Side-chain edits in a minibinder against a Phytophthora RNase H-like domain

The binder covers a helical face and the neighbouring strand edge of a reverse transcriptase RNase H-like domain-containing protein from Phytophthora fragariae. It is a 67-residue minibinder with a short strand and three helices. The structures here are models, and every effect on binding is predicted from them rather than measured.

Target sequence: MLKHFDENRESIVIVYASDCAISGVLTQVHDDVYMPVKFNSRTLKPNELNYDIVEKEILAVLRVLNDCYTMLAGRPVRVLTRHTTLA

Starting binder: NPNEYHMGPFRQIKEKGLKTVESVKRFLIDLFVLFAKLLGLSEKELKKVEKLVSEESEELAEKIVNQ

A model of the two together, with the target as the first chain:
Amino acid sequence: MLKHFDENRESIVIVYASDCAISGVLTQVHDDVYMPVKFNSRTLKPNELNYDIVEKEILAVLRVLNDCYTMLAGRPVRVLTRHTTLA
Amino acid sequence: NPNEYHMGPFRQIKEKGLKTVESVKRFLIDLFVLFAKLLGLSEKELKKVEKLVSEESEELAEKIVNQ
């Protein structure tokens, strides 16, 4: 169940990338639980498939910032990822 | 939780007075390159991140400038 965006709550973006897809979810905390407000997922374009996993995660963050711009503008954003030191 | 990073790009862009798509893209490139550097990526990988952000940030930069 998606929650409506609440300007008075901290925004936490969670991103995920695989070999063939990226996704991101904008969440806000309700009763100590991250509750989704908006999420997107898509398959990667041909020119994106050869990106390393960290590059795919960066792309996912860029897409969330773009897709959720009106909600996130003027606010600090916390980002949670699954991969941080992939080499 | 695993890896958490705190970003405030929209406030920083406003505070720096960046008013062109090119200046906003440069800021976004520098931000994500710094992020990748903190993650320990090699110089070769940092160049890939710069290229990625340069190519993929145009739409976001346009939104920021037109607001």
């Amino acid at each position: 169940m998606l929650k409506h965006f609440d300007e008075n709550r901290e925004s936490i973006v969670i991103v995920y990338a695989s070999d063939c897809a990226i996704s991101g979810v904008l969440t806000q905390v309700h009763d100590d639980v991250y509750m989704p407000v908006k999420f997107n997922s898509r398959t990667l374009k041909p020119n994106e498939l050869n990106y390393d996993i960290v590059e795919k995660e960066i792309l996912a963050v860029l897409r969330v910032l773009n897709d959720c711009y009106t909600m996130l503008a003027g606010r600090p954003v916390r980002v949670l990822t699954r991969h941080t030191t992939l080499a | 939780n695993p890896n958490e990073y705190h970003m405030g790009p929209f406030r920083q862009i406003k505070e720096k007075g960046l008013k062109t798509v090119e200046s906003v893209k440069r800021f976004l490139i520098d931000l994500f390159v710094l992020f990748a550097k903190l993650l320990g990526l090699s110089e070769k990988e940092l160049k890939k991140v710069e290229k990625l952000v340069s190519e993929e940030s145009e739409e976001l930069a346009e939104k920021i400038v037109n607001q």

At the start, the binder's N-terminal segment pairs backbone to backbone with target V77, V79 and T81. Its helices lie over a nonpolar stripe running from target V54 to Y69, flanked by polar and acidic residues. Edits always refer to the binder, and each variant is compared with the parent, meaning the best design up to that point.

The first variant, M7F+R11E+E55Y+Q67M, leaves predicted affinity about where it was. In the parent, binder M7 pairs with the backbone of target V77 and Q67 rests against target Y69, while the other edited positions only graze the surface. The variant cannot be placed reliably, so its contacts offer no explanation. The starting design remains the parent.

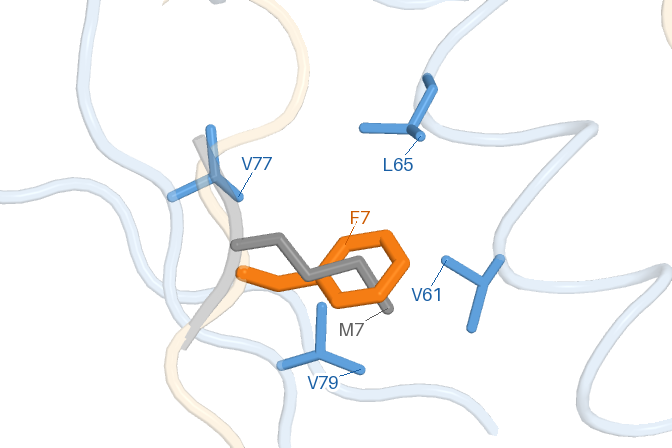
M7F near target V61, L65, V77 and V79, with the old side chain gray, the new one orange and target residues blue. Only one of the repeated predictions is pictured each time, with dashes for its possible hydrogen bonds; the text follows the consensus of the predictions, so the two can differ.

F32N is disfavored by the calculation and is dropped. Binder F32 sits in the second helix, against target I58, V61 and L62. There is no dependable model of the new complex, but a small amide would probably cover those aliphatic side chains poorly and be costly to bury.

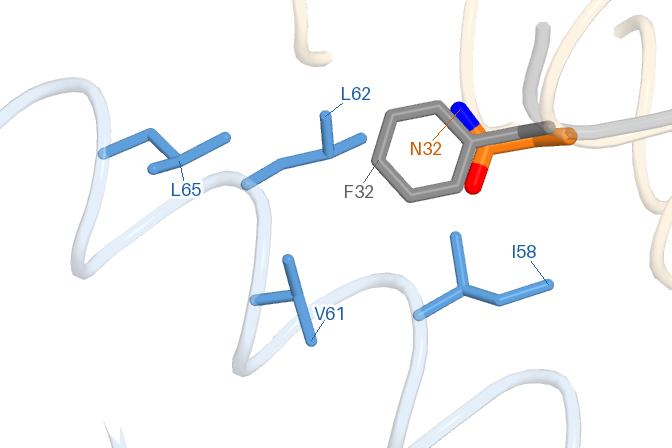
F32N with target I58, V61, L62 and L65.

With F32E+L39F, the predicted effect is negative, and the parent stays. Binder F32 again gives up its ring, this time for a charge, while L39 had only brushed target V54 and T85. The binding mode is uncertain. Glutamate facing a nonpolar patch is a plausible cause, consistent with F32N, though L39F may contribute.

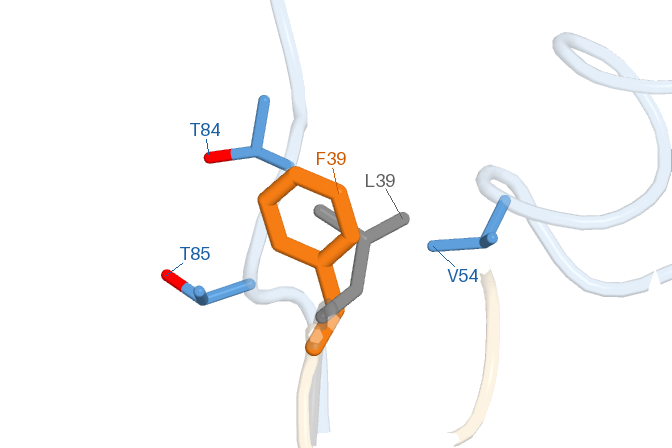
L39F near target V54, T84 and T85, with the variant overlaid on the parent's pose.

G8N raises predicted affinity by a large margin and becomes the parent. Position 8 lies in the loop just after the binder's strand. Glycine hardly reaches target P76, whereas asparagine rests against it. The added contact may help, as may a less flexible loop, although so modest a structural change does not fully explain the size of the gain.

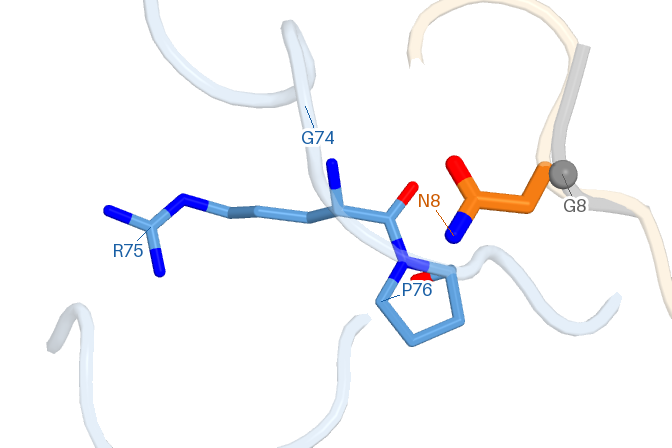
G8N beside target G74, R75 and P76.

For L39N, the modelled interface improves, and the edit is carried forward. Leucine at this end of the second helix only skims target V54 and H83. Asparagine settles against V54, and binder F35 now reaches that valine too. The benefit may come from better seating of the helix, since the amide shows no new hydrogen bond to the target.

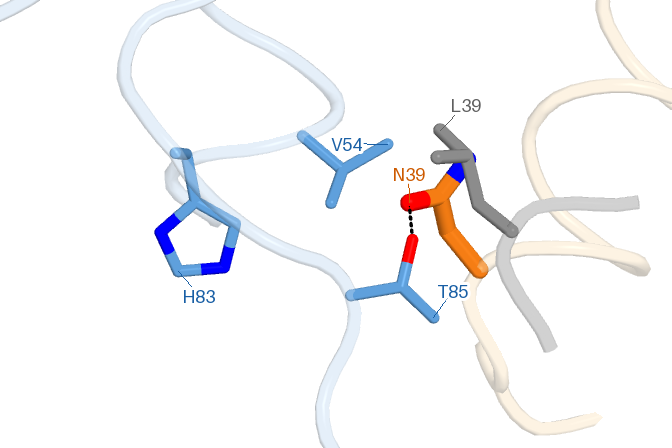
L39N with target V54, H83 and T85.

E4Q+N8A+N39D+E56A is computed to be unfavorable and is set aside. Binder Q4 keeps a hydrogen bond to target R78 in place of the salt bridge, and A8 still meets target P76. D39 pulls away from target V54, while binder F35 loses both V54 and I58. A56 escapes the like charge of target E48 but scarcely reaches L59. Weaker nonpolar contact could explain the result, but no single edit can be blamed.

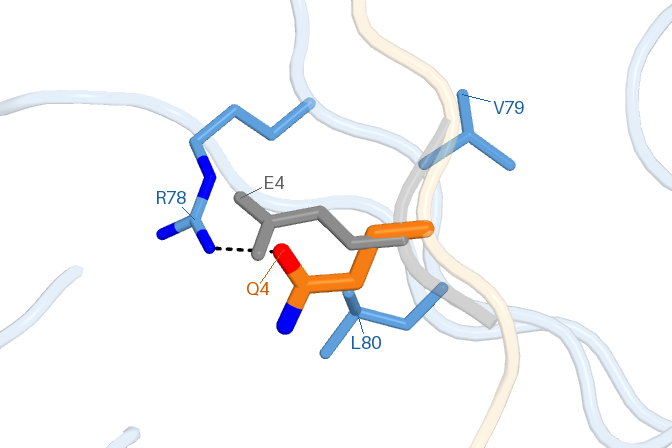
E4Q beside target R78, V79 and L80.

Predicted affinity is far lower for N3D+E4K+L52V+V53R, which is discarded. In the parent, binder N3 pairs with target T81, E4 bridges to R78, L52 spans Y51, E55, I58 and L59, and V53 meets L62. No trustworthy arrangement emerges for the variant. Likely liabilities include a lysine facing target R78, a shorter side chain at 52 and an arginine beside a leucine.

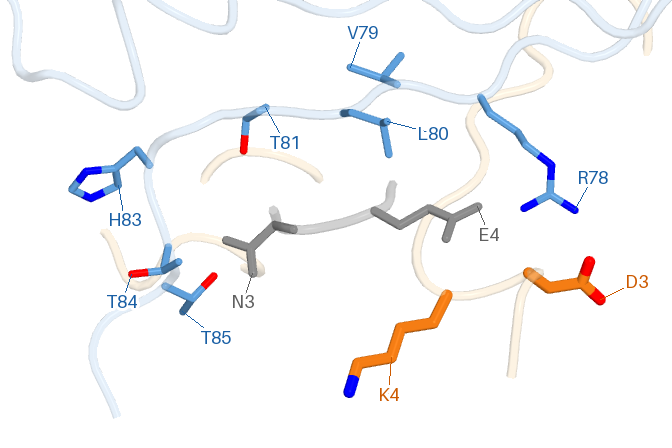
N3D and E4K near target R78, V79, L80, T81, H83, T84 and T85, with the variant overlaid on the parent's pose.

E4V+Y5H+A36W+L60V is strongly disfavored, leaving the parent unchanged. The edits remove the acid facing target R78, alter the residue paired with target V79, add bulk near target V54 and I58, and shorten the leucine lying on target L65 and N66. Any of these might hurt, and the model is too uncertain to say which does.

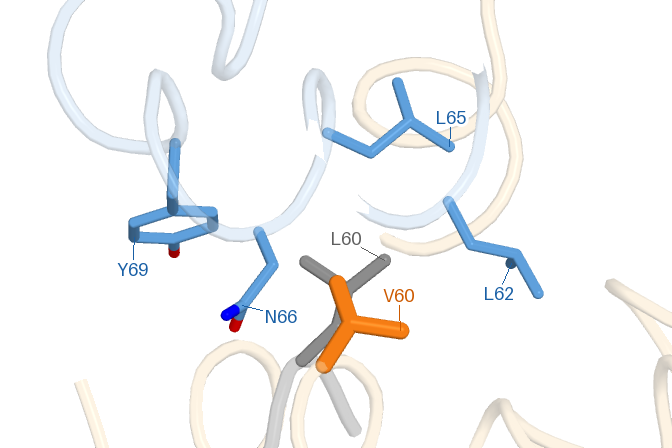
L60V with target L62, L65, N66 and Y69.

N39K makes essentially no difference to predicted affinity and is not adopted here. Lysine keeps the contact with target V54 and adds a salt bridge to target E57 and a hydrogen bond to T81. Attractive as these look, they may only repay the cost of desolvating and ordering a long, charged side chain.

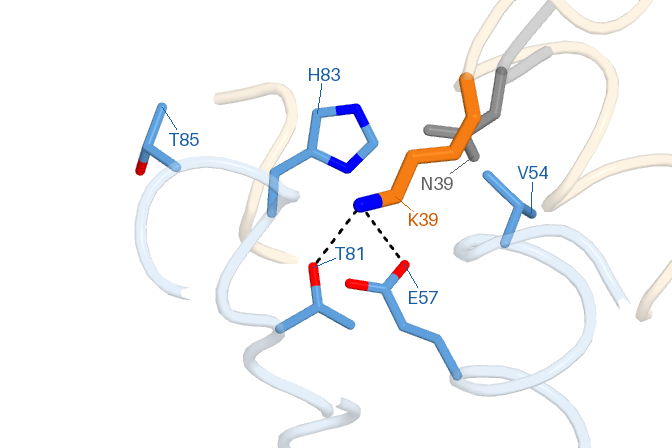
N39K among target V54, E57, T81, H83 and T85.

The modelled interface deteriorates sharply with N3T+K63F, so neither edit is kept. Binder T3 preserves the backbone bond to target T81, though not the contact with T84. F63 still lies against target Y69 but cannot make lysine's hydrogen bonds to the side chain and backbone of target N66. Binder E59 also loses N66, and Q67 loses its hydrogen bond to Y69. This polar network is the leading suspect, although the edits are not separated.

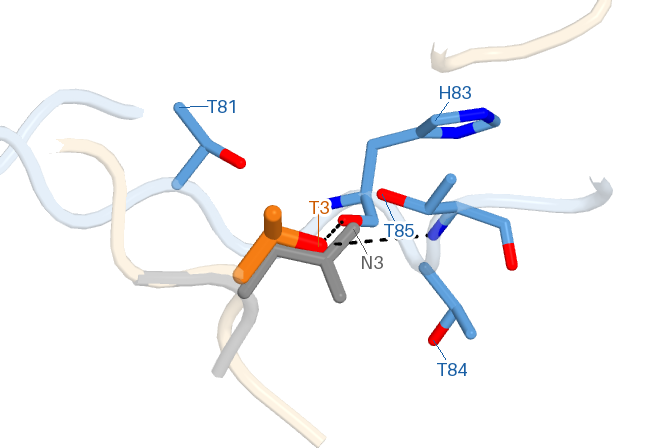
N3T near target T81, H83, T84 and T85.

N1H+H6D+E45R+K63I has a large negative predicted effect and goes no further. Binder position 1 makes no lasting contact either way, and D6 stays against target R78. R45 trades a like charge near target D52 for a salt bridge with target E55. Meanwhile I63 keeps Y69 but forfeits the hydrogen bonds to N66, as does binder E59. The parallel with K63F suggests that nonpolar contact alone is insufficient at 63.

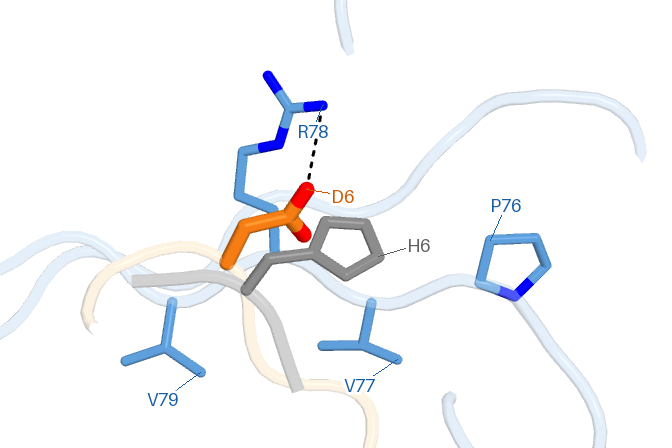
H6D with target P76, V77, R78 and V79.

L60R lowers predicted affinity and is not retained. Arginine gains a hydrogen bond to the backbone of target N66 and touches Y69, but abandons L65. The change spreads: binder F10 loses target L72 and A73, N8 moves from P76 toward R75 and V77, and Y5 picks up L86. The new contacts apparently fail to make up for the disturbed hydrophobic cluster.

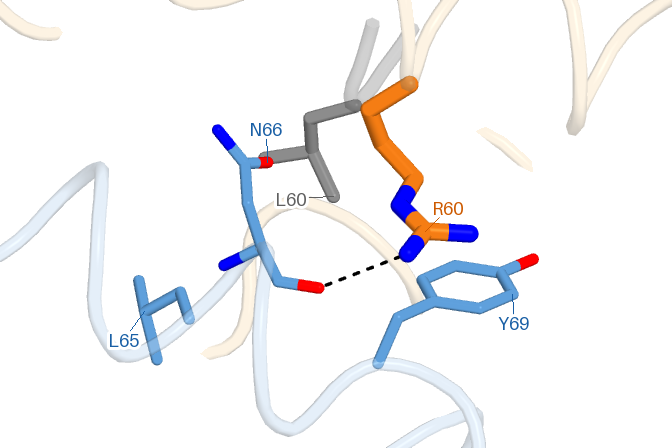
L60R beside target L65, N66 and Y69.

The calculation disfavors E4V+Y5Q+L52N+I64V, and the parent stands. Binder V4 keeps target L80 but loses the R78 salt bridge. Q5 preserves the strand pairing, and V64 still meets target Y69. N52 hydrogen-bonds to target Y51 and E55 while giving up I58 and L59; binder V49 also leaves I58, and E59 loses its bond to N66. Trading nonpolar cover for polar contacts may be part of the cost.

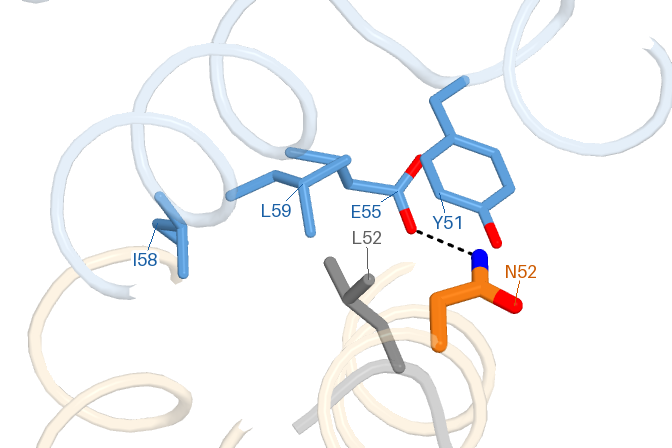
L52N with target Y51, E55, I58 and L59.

Y5F+N39K+L41S+E59D is computed to be favorable and takes over as the parent. Binder F5 keeps the backbone pairing with target V79. K39 bridges to target E57 and hydrogen-bonds with T81, H83 and T85. S41 and D59 largely withdraw from target V54 and N66, respectively, and binder V53 and L60 lose contact with target L62 and N66. Since N39K alone was neutral, the gain seems to need at least one other edit, and the contacts do not reveal which.

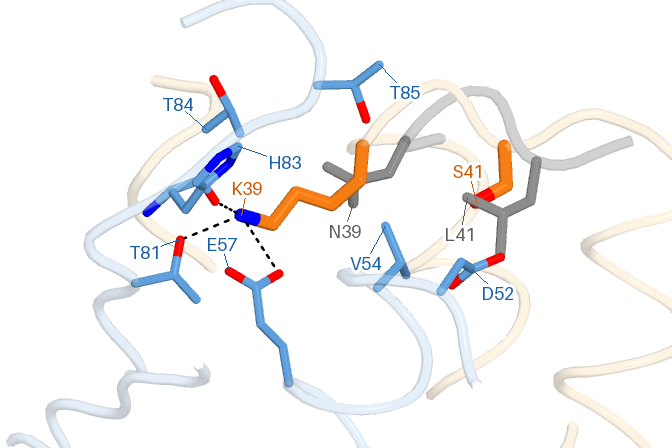
N39K and L41S near target D52, V54, E57, T81, H83, T84 and T85.

With H6Q+L60W, predicted affinity is lower, so the parent is kept. Binder H6 lies along target R78, which glutamine only grazes. W60 retains target L65, hydrogen-bonds to its backbone and reaches N66, while binder K48 gains contact with target E55. The weakened strand contact or the bulky indole could be responsible, but the added contacts make the result hard to read.

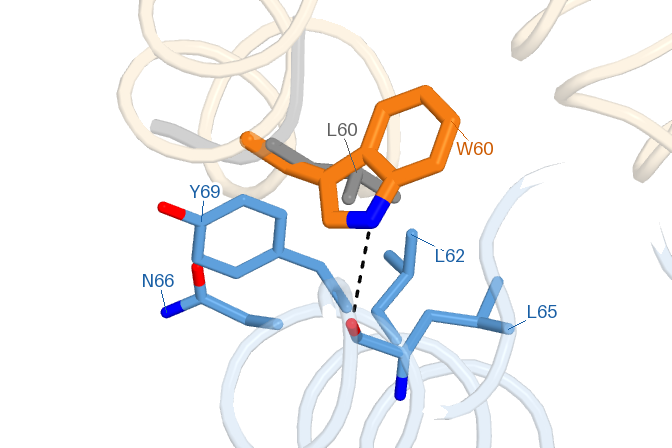
L60W with target L62, L65, N66 and Y69.

The predicted effect of H6D+M7Y is negative, and both edits are dropped. Binder D6 remains against target R78 but sits near the like charge of target E10. Y7 still touches target V79 yet loses the backbone bond to V77, and binder N8 leaves P76. Although K48 gains target E55, the end of the strand pairing appears to fray.

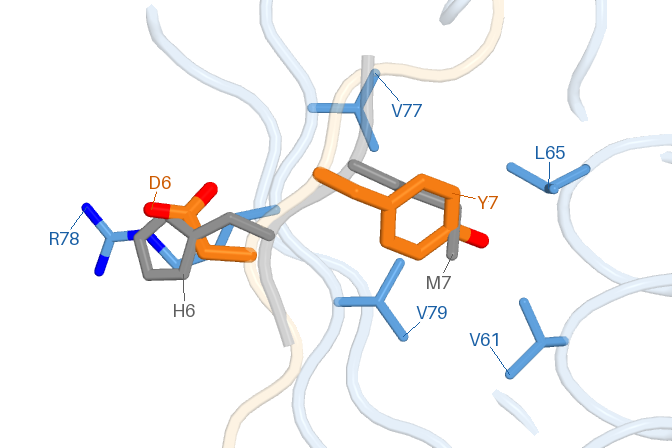
M7Y and H6D near target V61, L65, V77, R78 and V79.

E55K+E56N is favored by the calculation and is carried forward. Binder E55 has no persistent partner, and lysine there only brushes target N47 and Y51. N56 keeps the contact with target L59 while removing an acid close to target E48. Less repulsion from this acidic flank is a reasonable inference, though neither edit is isolated. The earlier E56A also removed that charge, but largely lost L59 and came with other changes.

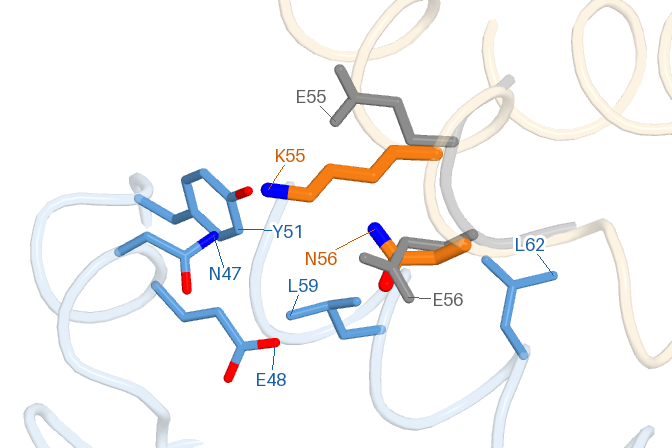
E56N and E55K near target N47, E48, Y51, L59 and L62.

That variant is the best overall. It differs from the start by Y5F+G8N+L39K+L41S+E55K+E56N+E59D, has a confidently modelled interface, and is far higher in predicted affinity.

Final binder: NPNEFHMNPFRQIKEKGLKTVESVKRFLIDLFVLFAKLKGSSEKELKKVEKLVSKNSEDLAEKIVNQ

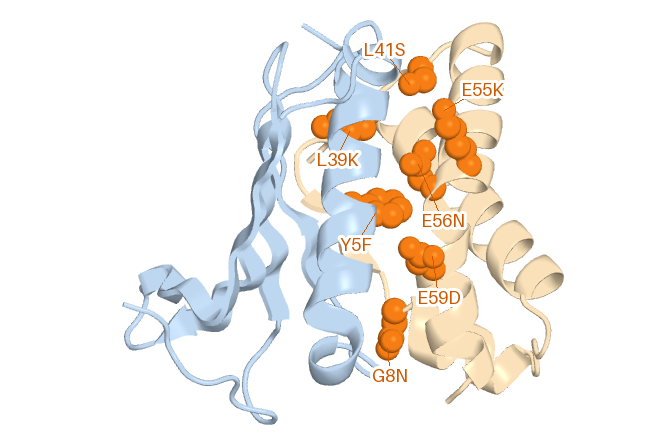
The final complex, with the target pale blue, the binder pale orange and side chains that differ from the start as orange spheres.

The predictions favor a binder that joins strand pairing to hydrophobic coverage of the target's helix. Binder positions 3, 5 and 7 supply backbone bonds to target T81, V79 and V77. Glutamate at 4 and histidine at 6 accompany target R78, though their support comes only from combined edits. Asparagine at 8, against target P76, is much preferred to glycine.

On the helical face, the models favor aromatic F32 over target I58, V61 and L62, and leucine at 60 against L65. Binder F10, F35 and L52 complete that nonpolar cover. At the margins, they favor asparagine or lysine at 39 near target V54, a hydrogen-bond donor such as K63 for target N66, and probably a neutral residue at 56 that still reaches target L59.

The calculations argue against polar replacements at 32, arginine at 60, nonpolar replacements at 63 and changes that loosen the strand pairing. An extra salt bridge or hydrogen bond is not enough to raise predicted affinity, particularly when it displaces nonpolar contact.